The target is a bacterial DUF4143 domain-containing protein.

Target sequence: MNLSQRSVLRLREEGYLVENVEKYNAFTKRRNDLFGVIDLLAIGPKETVAVQVTSKGNMSSRIKKIEESENLPLMLGAGWRILVHGWFKEKNRWQVKEFEF

Starting nanobody, numbered sequentially along the chain: QVQLVESGGGVVQTGDSLMLSCTVSGHTVSDLSVGWFRQTPRKQREFVAAIIVEFDSTIYGNSVKGRFTVSRDNAKNMVYLRMNSLKPEDTAVYFCAVLREDSESYRREERVAYWGQGTQVTVSS

The structures and outcomes below all come from computational prediction, and none has been measured.

What does F55Y do? F55, in the binder's CDR2, packs against target residues M59, S60, I63, K97 and F99.

Result: It is predicted to diminish binding sharply, and no reliable pose emerges. Why one added hydroxyl costs so much here is unclear. The starting design remains the reference, the best design so far.

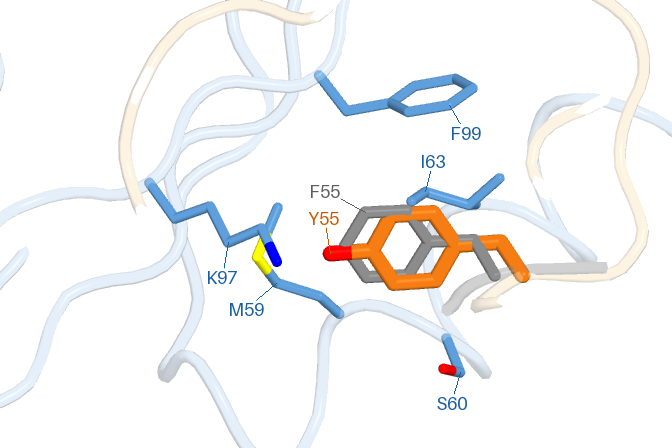
F55Y is shown with the old side chain gray, the new one orange, and target M59, S60, I63, K97 and F99 blue. Dashes in these pictures mark polar contacts in a single prediction; the text counts only contacts that most of the models share.

What happens with F55Y/S105G/Y106P? This pairs the same substitution with two in CDR3, where S105 has no steady contact and Y106 packs against and hydrogen-bonds to target K97.

Result: This variant is expected to be a stronger binder and becomes the reference. The pose shifts. Y55 packs against target M59, S60, I63 and F99 and makes a backbone hydrogen bond to S60, P106 rests on F99, and G105 grazes F99 and E100. Binder I52 gains contact with F99, and I59 and Y60 with E67, while D56 loses its salt bridge to target K64 and S57 loses E67 and F99. Since F55Y fails alone, the CDR3 pair probably reshapes the loop in a way that accommodates tyrosine.

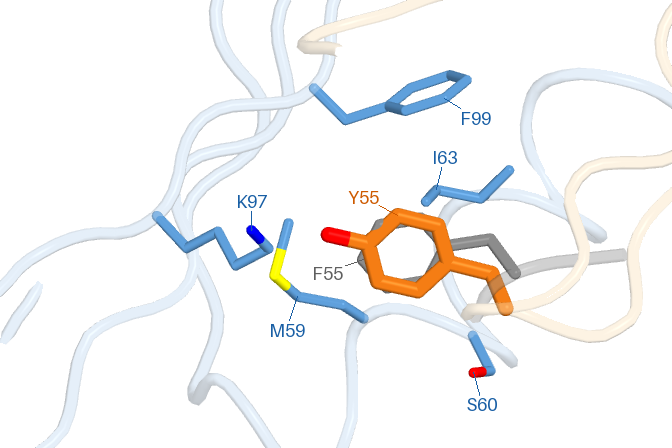
F55Y is shown with target M59, S60, I63, K97 and F99.

How does Y55F/P106Y compare? It restores two original binder residues in place of Y55 and P106, which both pack on target F99.

Result: A much weaker binder is expected, with no dependable pose. Only S105G now differs from the start, so glycine alone does not reproduce the gain.

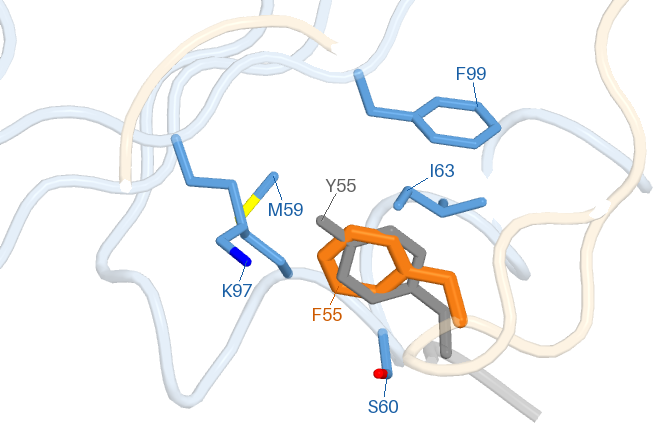
Y55F is shown beside target M59, S60, I63, K97 and F99.

What about E54Q/Y55L/E104Q? Binder E54 forms a salt bridge with target K97, and Y55 covers the patch around I63 and F99. Binder E104 pairs backbone to backbone with target E100, close to the like charge of E98.

Result: Together these are predicted to diminish binding greatly, leaving the pose uncertain. Losing the salt bridge and the ring may outweigh any relief from repulsion, but the effects cannot be separated.

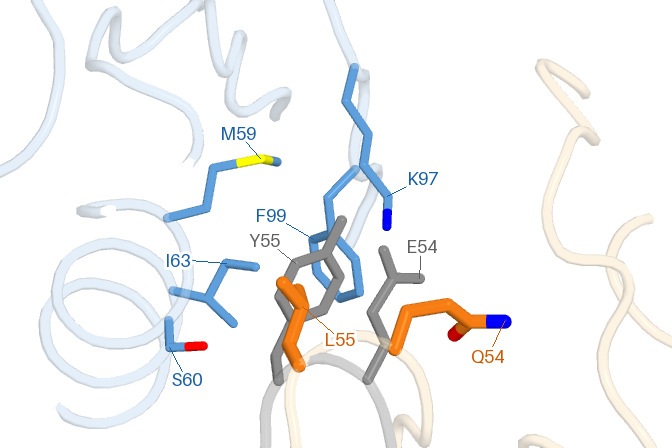
Y55L and E54Q are shown with target M59, S60, I63, K97 and F99.

What is the effect of S33D? Binder S33, in CDR1, has no steady contact with the target.

Result: The variant is expected to be a weaker binder. D33 makes no steady contact either, so the contacts do not explain the loss.

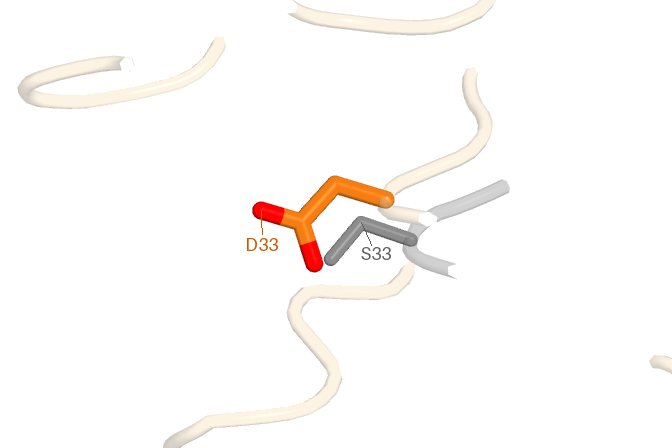
S33D is shown with no target residue close enough to draw.

How does Y55F/S57N fare? Binder Y55 packs against target M59, S60, I63 and F99, while S57, also in CDR2, only brushes S60 and I63.

Result: The pair is predicted to diminish binding. F55 keeps tyrosine's contacts and adds target K97, and N57 hydrogen-bonds to S60 and packs on I63. The extra contacts bring no net benefit, and either substitution could be responsible. Still, the pose survives with F55 here, suggesting that losing P106 mattered in Y55F/P106Y.

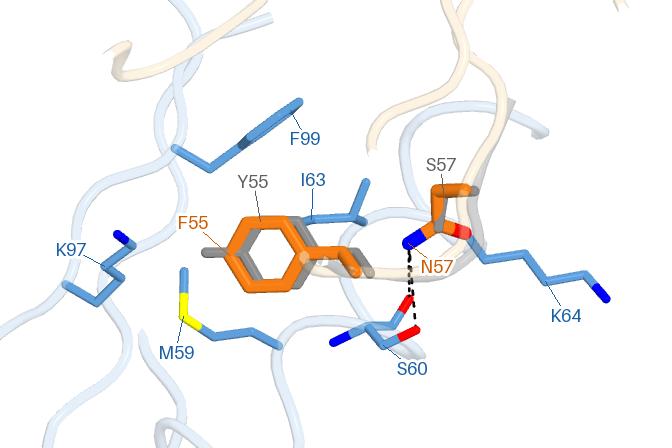
Y55F and S57N are shown with target M59, S60, I63, K64, K97 and F99.

What does Y55D do? It puts a short, acidic side chain where the binder's ring meets target M59, I63 and F99.

Result: Expect a far weaker binder, for which the model finds no convincing pose. Aspartate probably covers too little of this largely nonpolar patch, and burying its charge would be costly.

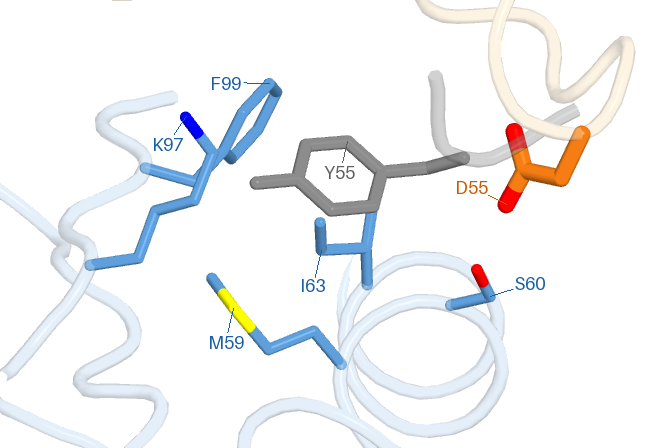
Y55D is laid onto the earlier design's pose, beside target M59, S60, I63, K97 and F99.

What does S57V do? It puts a branched, nonpolar side chain where the binder's serine lightly touches target S60 and I63.

Result: The substitution is predicted to boost binding, and the variant becomes the reference. V57 packs against I63 and K64 on the target helix. Its methyl groups likely suit the isoleucine and the hydrocarbon stem of the lysine better than a hydroxyl does.

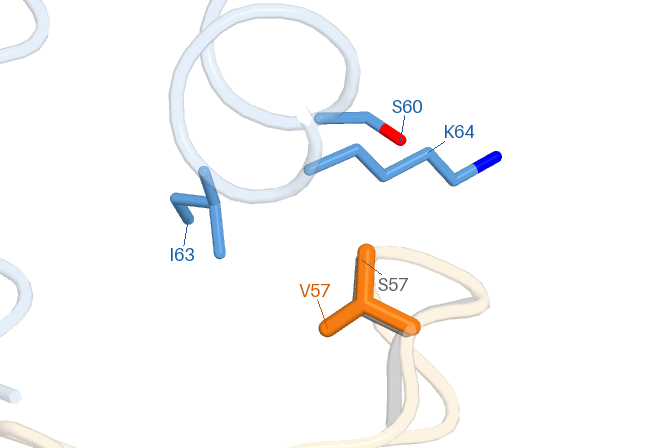
S57V is shown with target S60, I63 and K64.

How does D56L/P106D compare? Binder D56, in CDR2, makes a backbone hydrogen bond to target K64, and P106 packs on target F99.

Result: This pair is predicted to diminish binding severely. L56 has no steady contact, D106 only grazes target E100, and binder E104 loses its backbone pairing with E100. Replacing a rigid proline with an acid near a glutamate may unsettle CDR3, although D56L could contribute too.

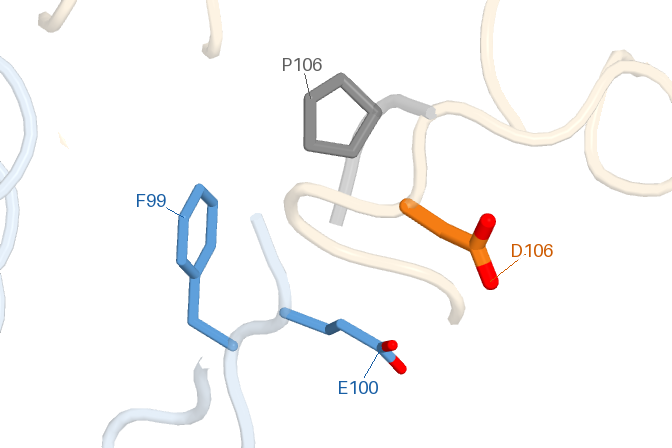
P106D is shown with target F99 and E100.

What about E54W/V57Q? Binder E54 holds the salt bridge to target K97, and V57 packs against target I63 and K64.

Result: The variant is expected to be a much weaker binder. W54 packs on K97 but cannot pair with its charge, while Q57 keeps valine's partners and adds a hydrogen bond to the backbone of target S60. The lost salt bridge is a plausible cause, though neither substitution is tested alone.

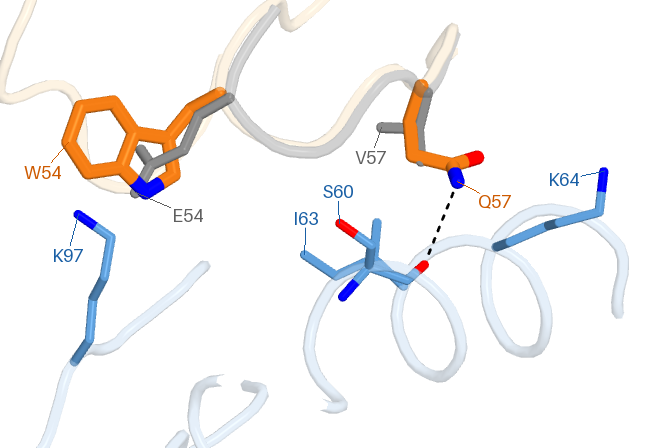
V57Q and E54W are shown with target S60, I63, K64 and K97.

What happens with D56L/G105N? Binder D56 has its backbone hydrogen bond to target K64, and G105 makes only glancing contact with target F99 and E100.

Result: The prediction is for diminished binding. L56 again lacks a steady contact, and N105 packs on E100. Binder R107 trades its hydrogen bond to the backbone of target F101 for a salt bridge with target E67. The loss is smaller than with D56L/P106D, hinting that P106D adds to the cost there.

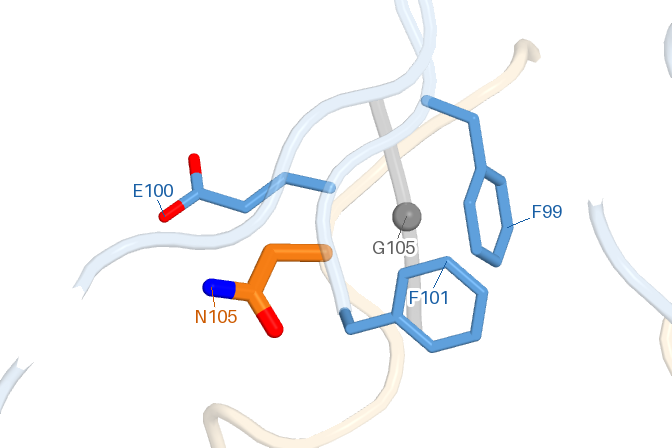
G105N is shown with target F99, E100 and F101.

How does Y55L/I59K/G105E fare? Binder Y55 covers the patch around target I63, I59 in CDR2 packs against target E67, F99 and F101, and G105 lies beside target E100.

Result: A far weaker binder is expected, and no pose can be trusted. Losing the ring, placing a charge against two phenylalanines and bringing two glutamates together could each contribute.

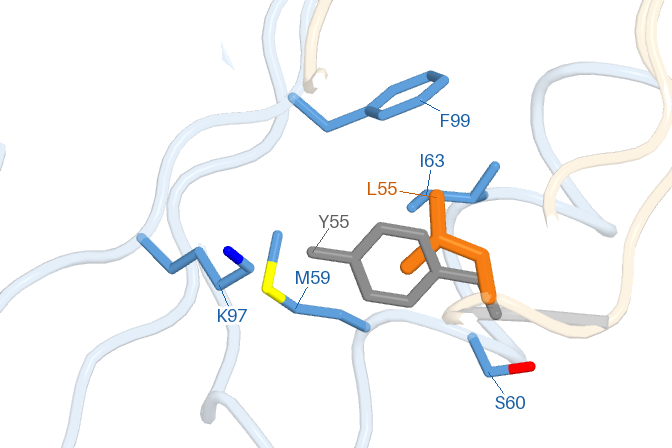
Y55L is laid onto the earlier design's pose, beside target M59, S60, I63, K97 and F99.

What is the effect of D56Y/I59T? Binder D56 hydrogen-bonds through the backbone to target K64, and I59 lies against target E67, F99 and F101.

Result: These substitutions are predicted to diminish binding. Y56 scarcely reaches K64, and T59 hydrogen-bonds to E67 but no longer packs on the phenylalanines. Binder Y55 also loses its backbone hydrogen bond to target S60. One new polar contact apparently does not repay these losses.

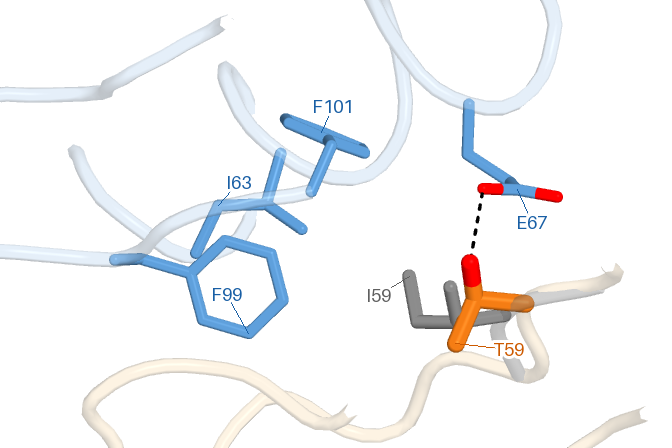
I59T is shown with target I63, E67, F99 and F101.

What does G105N do by itself? The binder's glycine just brushes target F99 and E100.

Result: A weaker binder is expected, even though N105 packs on E100 and hydrogen-bonds to it. Glycine may permit a backbone shape next to P106 that asparagine adopts less easily. This substitution could also explain the loss with D56L/G105N, leaving the role of D56 unsettled.

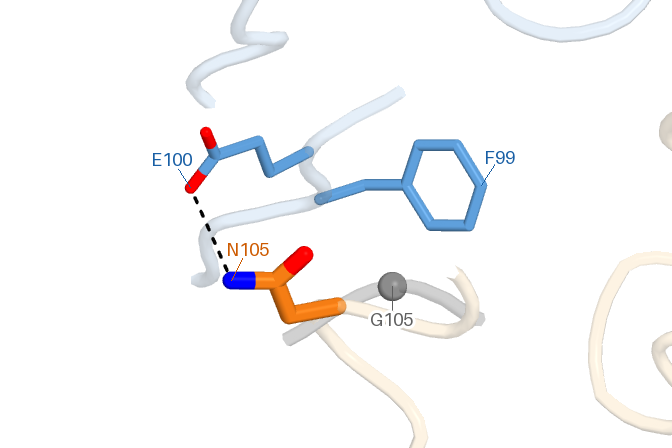
G105N is shown with target F99 and E100.

What about Y55S? It keeps a hydroxyl but removes the binder ring that packs against target M59, S60, I63 and F99.

Result: It is predicted to diminish binding drastically, with no credible pose. Like aspartate, serine is probably too small and polar to cover this surface.

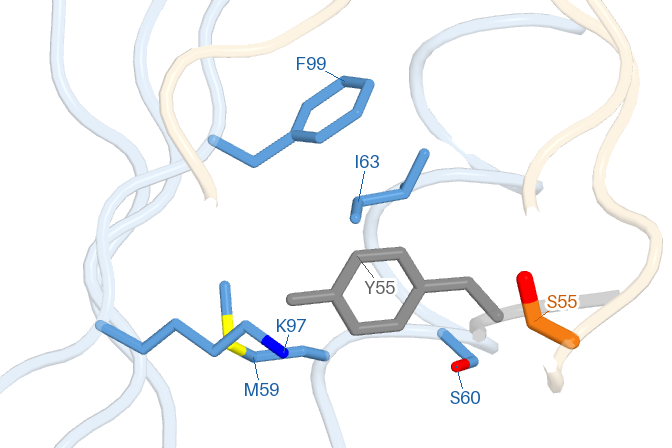
Y55S is shown with target M59, S60, I63, K97 and F99.

How does E104V/R111D compare? Both binder residues are in CDR3 and contact target E100, E104 through backbone pairing and R111 through a salt bridge.

Result: The variant is expected to be a stronger binder and becomes the reference. V104 keeps the backbone pairing, while D111 has no steady contact. Binder R107 loses its hydrogen bond to the backbone of target F101, but binder R108 is no longer near the like charge of target R81. Valine's preference for extended backbones and reduced repulsion may help, though neither substitution can be credited alone.

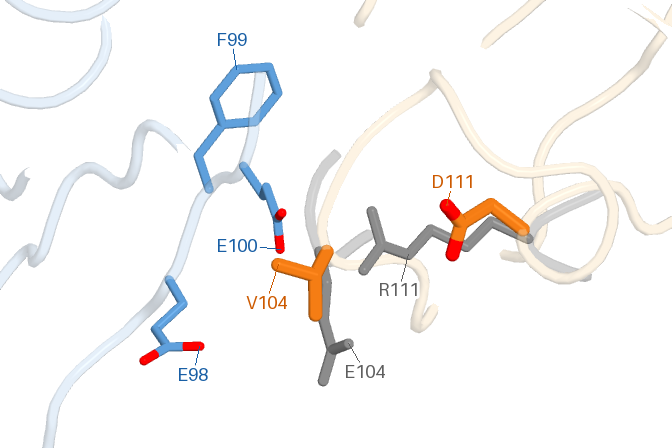
E104V and R111D are shown with target E98, F99 and E100.

The best design overall carries F55Y/S57V/E104V/S105G/Y106P/R111D. It has a confidently modelled interface and is expected to be a much stronger binder than the starting nanobody.

Final sequence: QVQLVESGGGVVQTGDSLMLSCTVSGHTVSDLSVGWFRQTPRKQREFVAAIIVEYDVTIYGNSVKGRFTVSRDNAKNMVYLRMNSLKPEDTAVYFCAVLREDSVGPRREEDVAYWGQGTQVTVSS

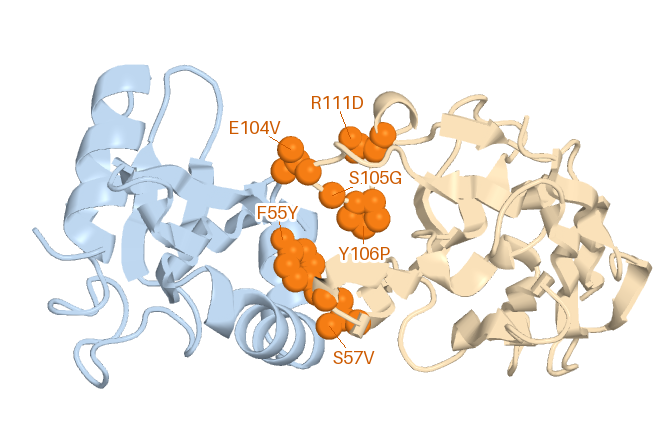
The whole final complex is shown with the target pale blue, the binder pale orange, and side chains that differ from the start as orange spheres.

The predictions favor a binder that covers the nonpolar surface formed by target M59 and I63 on a helix and F99 on a strand. This calls for an aromatic ring at binder position 55, with tyrosine in the best design, and a compact nonpolar valine at 57 against target I63 and K64. Binder I52, I59 and P106 surround target F99, while I59 and R107 pack on F101. In CDR3, the predictions favor glycine and proline at 105 and 106, with V104 pairing its backbone with target E100.

Polar contacts complete the modelled interface. Binder E54 forms a salt bridge with target K97, framework Y60 and K65 engage target E67, and framework N62 meets target P73.

The predictions argue against small or charged residues at binder position 55. Variants that remove the acid at 54, put polar residues at 57 or 59, or replace D56 or P106 also fare worse, though always with other substitutions present. S33D and G105N are each unfavorable alone, and an added hydrogen bond is no assurance of stronger predicted binding.